# Designing a minibinder against an archaeal PD-(D/E)XK endonuclease-like protein

The target is a PD-(D/E)XK endonuclease-like domain-containing protein from Archaea.

Target sequence: MQKIDDIHGTEIRLYSNEMKLAGTADCIAKYDGELSIIDYKTKRSNQQEEWMTEHFIQATAYSEMFAELTGIDVNQIVILVSSEKNTRMEFIKKAEDYRGLLTQRLNQFYEILP

Starting binder: SLDDLKNYYEYLGVLALQVDGKAYPIPFVVDKDGEVHLLPEYISDPVDSWEEAFDKMDEYYEEIEKKLNQ

Folding the sequences together gives this model.
């Protein structure tokens, strides 16, 4: 956590009445000086970036929820992965790049509801 | 089913979706290939508020995590 500073919260309950979605963010704090949605993953194996898209989408949802609830825009997403193969990985993305995929995933989730 | 996922899931999550003013907690797992598997057997009685939804989400997470680690 040496790059993480100014922690705003951990295990933060977030919701959006606009998106009709709720979830719990791992951490919202500065990462390398930029306010970020920070998500921690422990994986059994090393991860490829394309396998992480769902985590990027999830964190993008947290960014939108946080902005709706607080008025504070958070565009940086940081996924920190520790693998059992003794590898640490860092994935840094812009939330704005995943908005379309987030919308598609929400539509898919709504199709399973009664 | 949960039994089918015990050996290859990487992440357990829960989110809530709102339909017609009711919030539905929805547990899901992400497998080692990055694919999301919804757990519809846990999508049941909705609740009337986000606060109630969060409490239900915590209950589902604990229940499912216990079953995955049996």
């Amino acid at each position: 956590m040496q790059k993480i500073d100014d922690i705003h919260g951990t295990e933060i309950r977030l919701y959006s009445n606009e998106m009709k979605l709720a979830g719990t963010a791992d951490c919202i704090a500065k990462y390398d000086g930029e306010l970020s949605i920070i998500d921690y993953k422990t994986k059994r194996s090393n991860q490829q970036e394309e396998w992480m898209t769902e985590h990027f989408i999830q964190a993008t949802a947290y960014s939108e929820m946080f902005a709706e609830l607080t008025g504070i825009d958070v565009n940086q997403i940081v996924i920190l992965v520790s693998s059992e193969k003794n590898t640490r990985m860092e994935f840094i993305k812009k939330a704005e790049d995943y908005r379309g995929l987030l919308t598609q995933r929400l539509n898919q989730f709504y199709e399973i509801l009664p | 089913s949960l039994d089918d996922l015990k050996n290859y899931y990487e992440y357990l999550g829960v989110l809530a979706l709102q339909v017609d003013g009711k919030a539905y907690p929805i547990p899901f797992v992400v497998d080692k290939d990055g694919e999301v598997h919804l757990l519809p057997e846990y999508i049941s009685d909705p609740v009337d508020s986000w606060e109630e939804a969060f409490d239900k989400m915590d209950e589902y997470y604990e229940e499912i995590e216990k079953k995955l680690n049996q």

All structures and binding outcomes here are computed predictions, and none has been measured.

## Trial 1

With V36T and E51D, predicted association is on par with the starting design, which remains the reference. On the binder's third strand, Val36 packs against target Glu54, and threonine's hydroxyl offers a hydrogen bond instead, apparently an even trade. Binder position 51, in the second helix, has no lasting target contact with either acid.

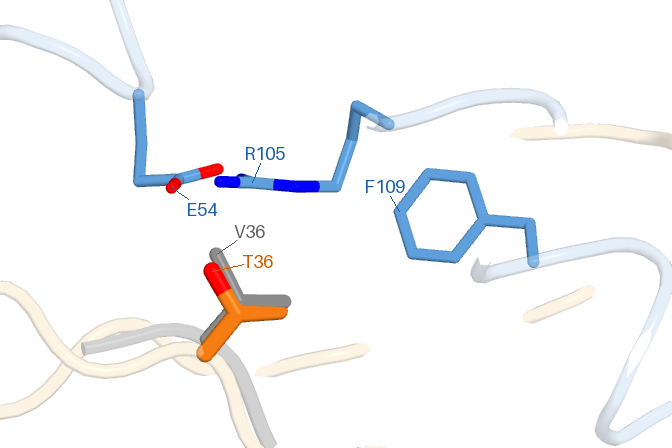
V36T beside target Glu54, Arg105 and Phe109, with the old side chain gray, the new one orange and the target blue. Each close-up shows one of several predicted models, with close polar atoms joined by dashes; a bond that most other predictions lack is treated as absent in the text.

## Trial 2

For L15V, A16W and M57V, predicted affinity falls, and the mutations are dropped. In the reference's first strand, Leu15 packs against target Leu21 and Phe109, while Ala16 hydrogen-bonds to target Ala22, backbone to backbone. Binder Met57, in the second helix, only grazes the target. The variant has no reliable pose, so I can only suspect that a shorter side chain beside a bulky one upsets the strand pairing.

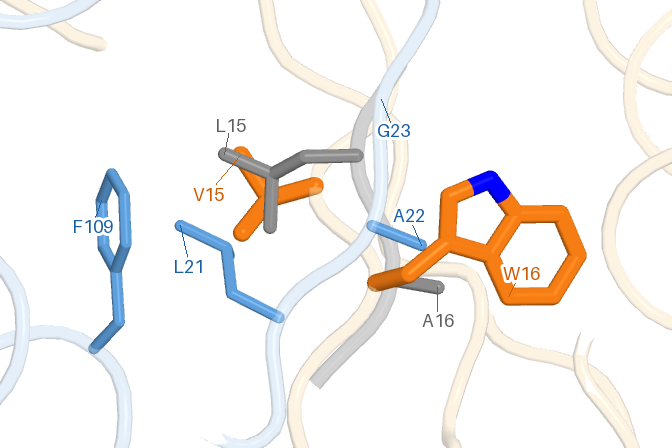
L15V and A16W laid onto the reference pose, near target Leu21, Ala22, Gly23 and Phe109.

## Trial 3

Grafting V19K onto the reference improves its predicted grip, and this becomes the new reference. Val19, on the binder's first strand, packs against target Tyr110 and Leu113. Lysine gives up the tyrosine, keeps the leucine and hydrogen-bonds to the backbone of Pro114, the target's last residue. Its long chain probably supplies packing while carrying a positive charge toward the terminus.

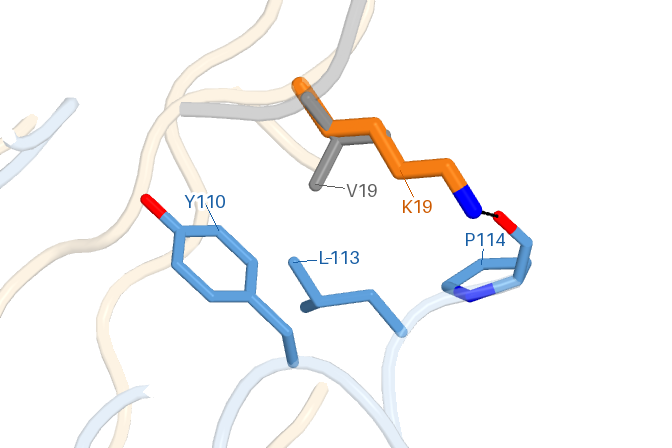
V19K with target Tyr110, Leu113 and Pro114.

## Trial 4

The sequence containing L17I and Y24F is predicted to bind about as tightly as the reference, which stays. In the binder's first strand, Ile17 keeps leucine's contacts with target Phe109, Tyr110 and Leu113 but loses Leu21. On the second strand, Phe24 lies against target Leu113 and Pro114 just as tyrosine does, suggesting that the ring matters more than the hydroxyl.

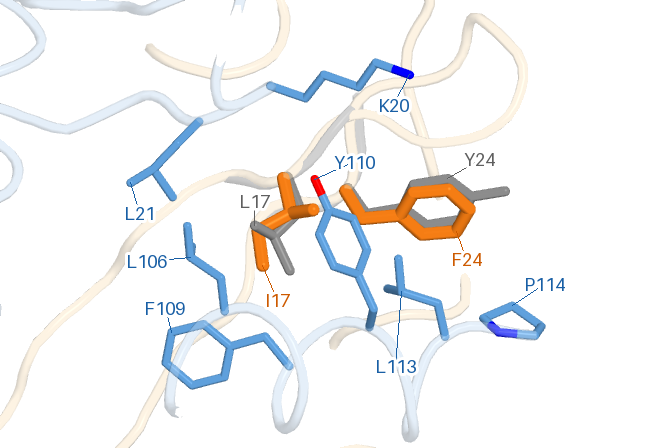
L17I and Y24F among target Leu21, Phe109, Tyr110, Leu113 and Pro114.

## Trial 5

When K19E, K32V and F54W are introduced, the modelled complex is weaker, so none is kept. Binder Glu19 loses the hydrogen bond to target Pro114 and hardly reaches Leu113. In a binder loop, Val32 loses lysine's marginal contact with target Trp51.

In the binder's second helix, Phe54 rests on target Arg13, Ala22 and Gly23. Tryptophan instead packs on Arg13, Leu14 and Tyr15 and hydrogen-bonds to the Leu14 and Gly23 backbones. Binder Ile26 and Met57 also gain contacts. The charge reversal at 19 may outweigh all this, though it is not tested alone.

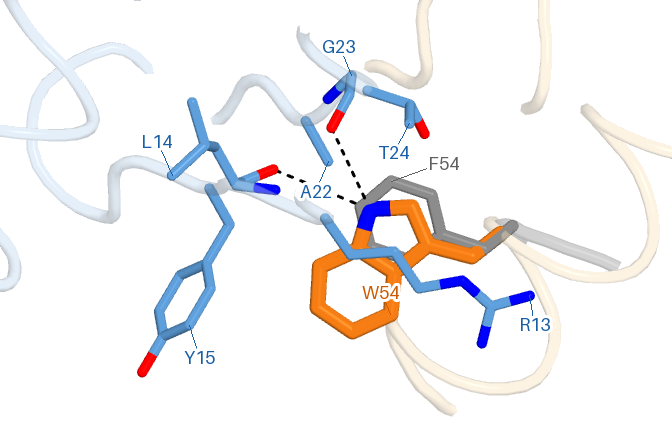
F54W over target Arg13, Leu14, Tyr15, Ala22 and Gly23.

## Trial 6

For the binder carrying K19M, V30W and D58N, predicted association is strongly disfavored, and the reference stands. No dependable pose emerges, but the chemistry suggests several costs. Methionine cannot donate Lys19's hydrogen bond, and asparagine cannot form the salt bridge from Asp58, in the binder's second helix, to target Arg13. Tryptophan may also be too large where second-strand Val30 meets target Glu54.

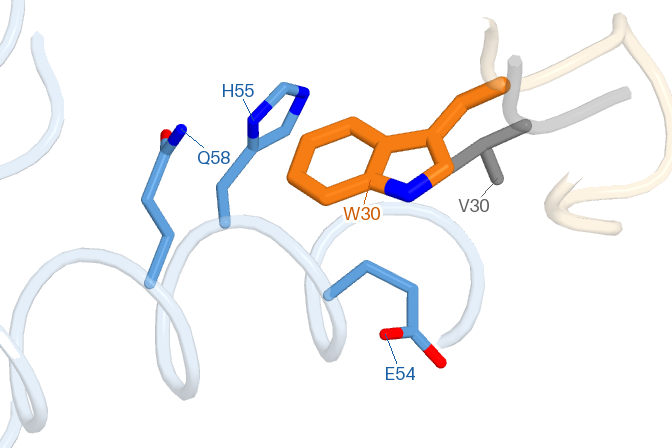
V30W near target Glu54, His55 and Gln58.

## Trial 7

With I43V and M57V, predicted affinity drops sharply, and both are discarded. Ile43, in a binder loop, packs against target Ile112, while Met57 just brushes target Ala22 and Gly23. The variant cannot be placed with confidence, and such modest contacts do not explain so large a loss. M57V also appears in trial 2, and valine is a poor helix former, so the binder's own fold may be suffering.

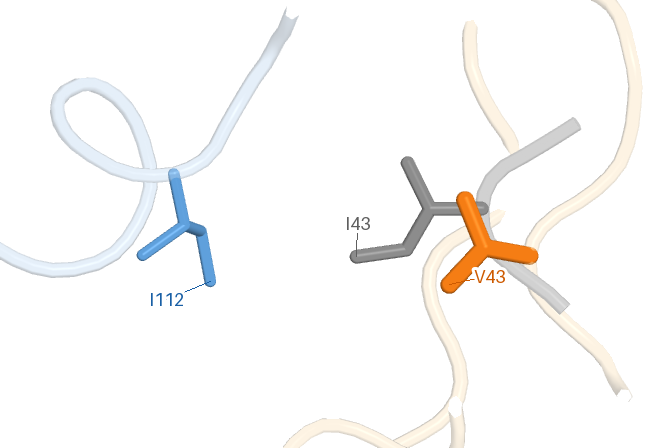
I43V beside target Ile112.

## Trial 8

Adding I26F and V36A strengthens the predicted grip, and both enter the reference. On the binder's second strand, Ile26 scarcely reaches target Ile112 and Leu113, whereas phenylalanine packs against Phe109 and Leu113. Binder Ala36 keeps target Glu54 but lets go of Phe109, and binder Val30 gains target His55. The ring plausibly covers the hydrophobic face of the target's last helix better, although the two mutations are not separated.

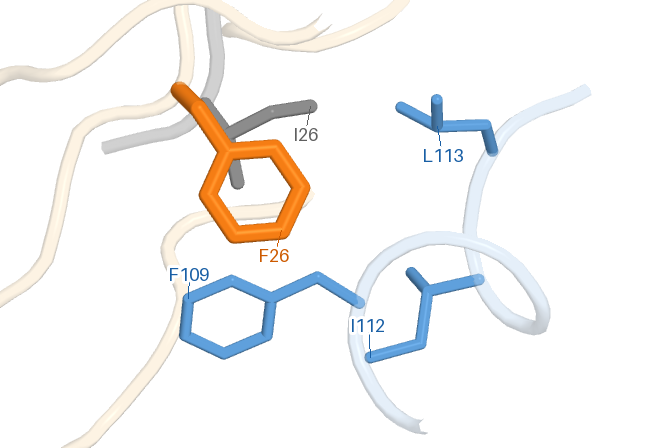
I26F against target Phe109, Ile112 and Leu113.

## Trial 9

The sequence containing Y11R, A16E and L17N is predicted to bind far more loosely and is set aside. All three lie in the binder's first strand. In the reference, Tyr11 packs on target Lys41 and His55 and hydrogen-bonds to Lys41 and Gln58. Ala16 pairs with target Ala22, and Leu17 sits among target Leu21, Phe109 and Tyr110.

The variant yields no trustworthy pose. Arginine beside a lysine, a charge at the strand pairing and an amide in a hydrophobic patch could each contribute.

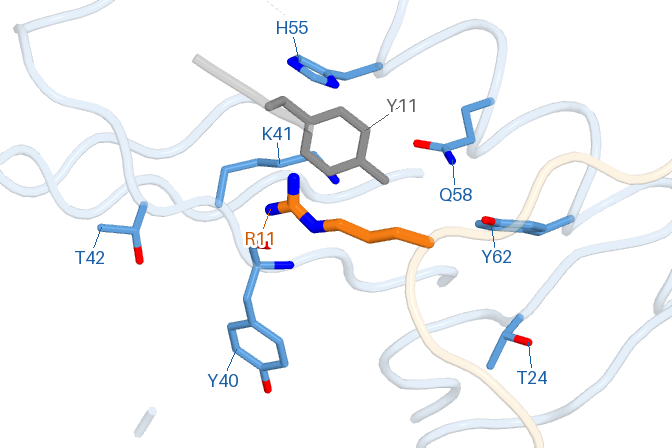
Y11R laid onto the reference pose, near target Lys41, His55 and Gln58.

## Trial 10

When L15I is introduced alone, the modelled complex is weaker, so leucine stays. Binder Ile15 keeps target Leu21 and even adds Phe109, while binder Val30 loses target His55. The local contacts do not account for the decline. Perhaps branching next to the backbone fits poorly here, which would also be consistent with the valine in trial 2.

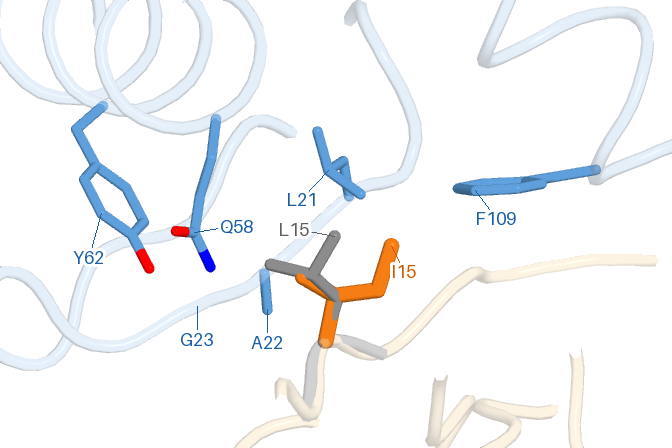
L15I with target Leu21, Ala22, Gly23 and Phe109.

## Trial 11

With the reversions K19V and F26I, predicted association is heavily disfavored, and the reference is retained. Binder Val19 still packs on target Leu113 but cannot make lysine's hydrogen bonds to the Leu113 and Pro114 backbones. Binder Ile26 keeps Leu113 and loses target Phe109, which binder Leu15 picks up. Together with trials 3 and 8, this argues for a firm hold on the target's C-terminal end.

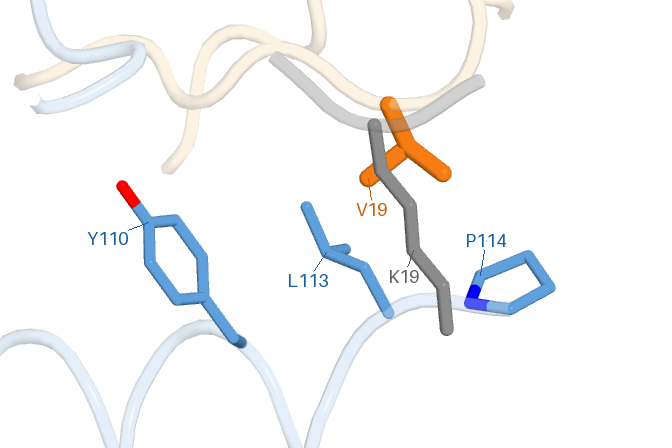
K19V beside target Tyr110, Leu113 and Pro114.

## Trial 12

For E10L and F54Y, predicted affinity is much diminished, and neither is carried forward. Glu10, in the binder's first strand, packs on target Lys43 and Arg44 and hydrogen-bonds to the Arg44 backbone. Leucine makes only a backbone hydrogen bond to Lys43. Binder Tyr54 keeps target Arg13 and Ala22, but trades Gly23 for a hydrogen bond to the Leu14 backbone.

Binder Tyr11 also leaves target Lys41 for Glu54, amid other gains and losses. As with tryptophan in trial 5, a larger ring at 54 adds hydrogen bonding within a poorer design, though neither ring is tested alone.

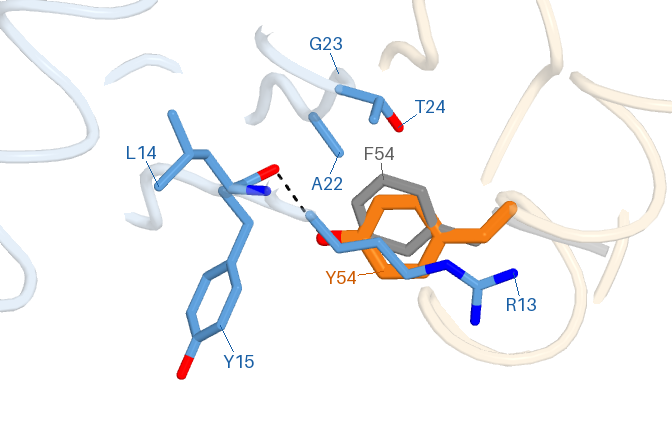
F54Y over target Arg13, Leu14, Ala22 and Gly23.

## Trial 13

Grafting L17H onto the reference leaves its predicted grip about the same, so leucine is kept. Binder His17 preserves packing on target Leu21, Phe109 and Tyr110, adds Lys20 and Leu113, and hydrogen-bonds to the Lys20 backbone. Binder Lys19 meanwhile exchanges its bond to target Pro114 for one to the Tyr110 backbone. Some polarity seems acceptable at 17, perhaps because the ring still fills the site.

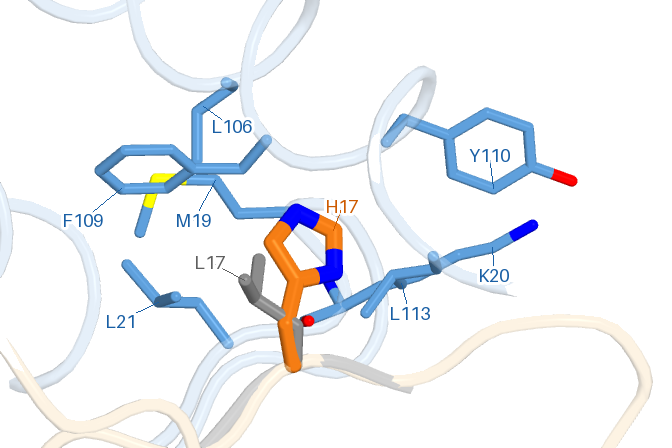
L17H among target Lys20, Leu21, Phe109, Tyr110 and Leu113.

## Trial 14

The sequence containing G13E, A36V and L38P is predicted to bind more tightly and becomes the reference. Gly13, in the binder's first strand, has no persistent target contact. Glutamate there forms a salt bridge with target Lys41, and both packs against and hydrogen-bonds to Gln58.

On the binder's third strand, the restored Val36 reaches target Arg105 and Phe109 as well as Glu54. Pro38 keeps target Ile112 but releases Phe109, which binder Phe28 now contacts. Binder Glu10 loses its hold near target Lys43, and Tyr11 its hydrogen bond to Lys41. The new salt bridge is an attractive explanation, but the gain belongs to all three mutations together.

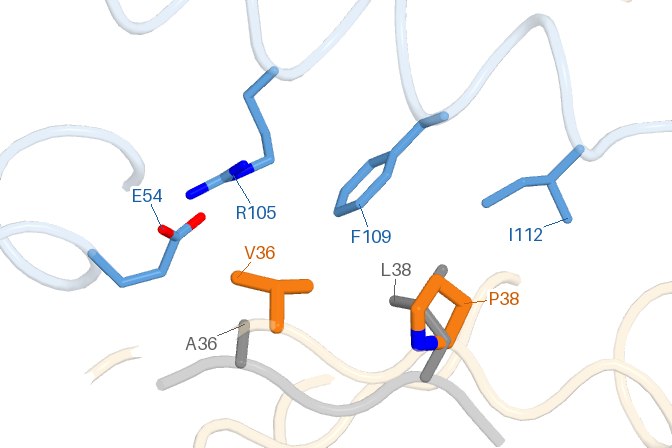
A36V and L38P with target Glu54, Arg105, Phe109 and Ile112.

## Trial 15

When A16E, Y24F and F26W are introduced, the modelled complex is far weaker, and the reference holds. There is no credible pose to inspect. Y24F is tolerated in trial 4, which turns suspicion toward the other two. Glutamate again puts a charge where binder Ala16 pairs with target Ala22, and tryptophan may overfill the space binder Phe26 occupies against target Phe109, Ile112 and Leu113.

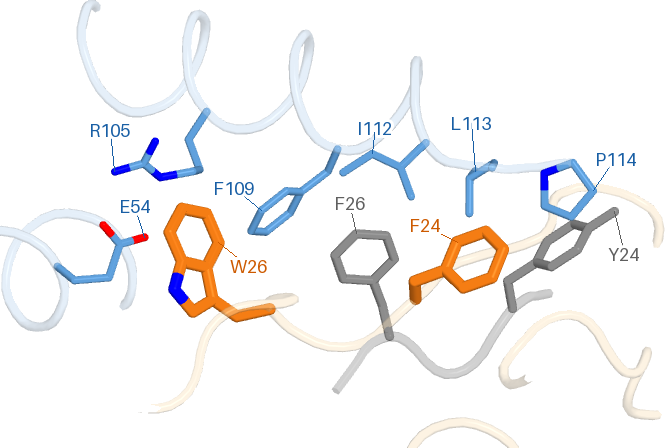
F26W and Y24F laid onto the reference pose, near target Phe109, Ile112, Leu113 and Pro114.

## Trial 16

For the binder carrying E13Q, L15R and K19E, predicted association is strongly disfavored, and the mutations are rejected. The binder shifts on the target. Its Gln13 leaves target Lys41 and Gln58 for Leu21, its Arg15 moves from Leu21 to Leu113, and its Glu19 has no stable partner. The pairing of binder Ala16 with target Ala22 disappears. New contacts, including a salt bridge from binder Glu51 to target Arg13, apparently cannot compensate.

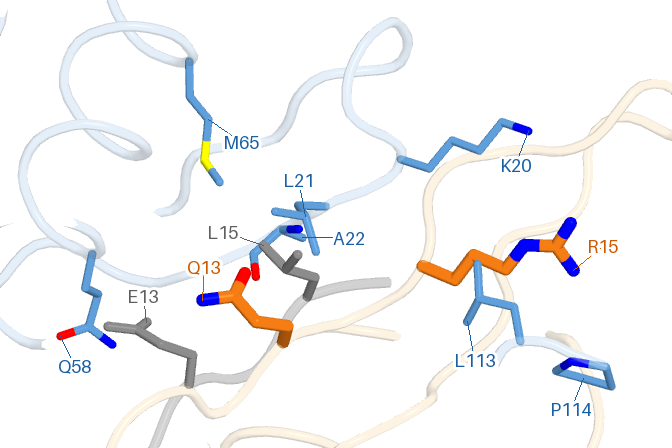
L15R and E13Q with the reference binder laid onto the variant's pose, near target Leu21, Ala22, Gln58 and Leu113.

## What this target wants from a binder

The best design is that of trial 14, which differs from the start by G13E, V19K, I26F and L38P. It has a confidently modelled interface and is predicted to bind far better than the starting design.

Final binder: SLDDLKNYYEYLEVLALQKDGKAYPFPFVVDKDGEVHPLPEYISDPVDSWEEAFDKMDEYYEEIEKKLNQ

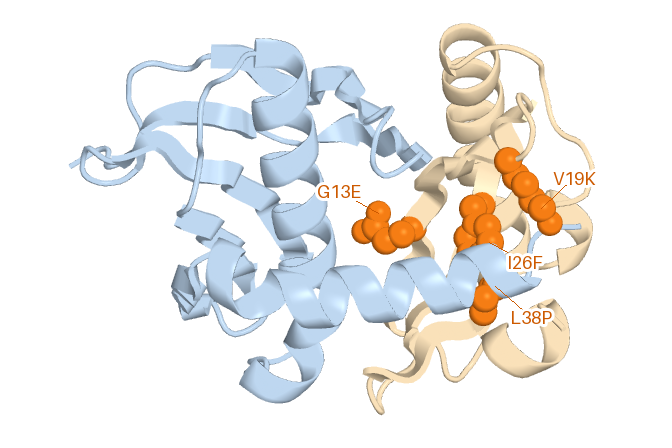
The final complex, with the target pale blue, the binder pale orange and side chains that differ from the start as orange spheres.

The predictions favor a first strand that pairs its backbone with target Ala22 and Lys20, through binder Ala16 and Gln18. Beside that pairing, they favor leucine at binder position 15 against target Leu21, and a side chain that packs well at 17, where leucine, isoleucine and histidine all serve.

The hydrophobic face formed by target Phe109, Ile112 and Leu113 is best covered with rings at binder positions 24, 26 and 28, supported by Val36 and Pro38. Across the helix, binder Trp50 and Phe54 cover the target strands around Ala22. The favored charges complement the target: binder Lys19 at the C-terminal backbone, Glu13 at target Lys41, and Asp55 and Asp58 at target Arg13.

The clearest things to avoid, each tested alone, are isoleucine at binder position 15 and valine in place of lysine at 19. Bulk or charge at 16, an acid at 19, larger rings at 26 or 54, tryptophan at 30 and valine at 57 appear only in poorer designs, but always alongside other mutations, so those warnings are less certain.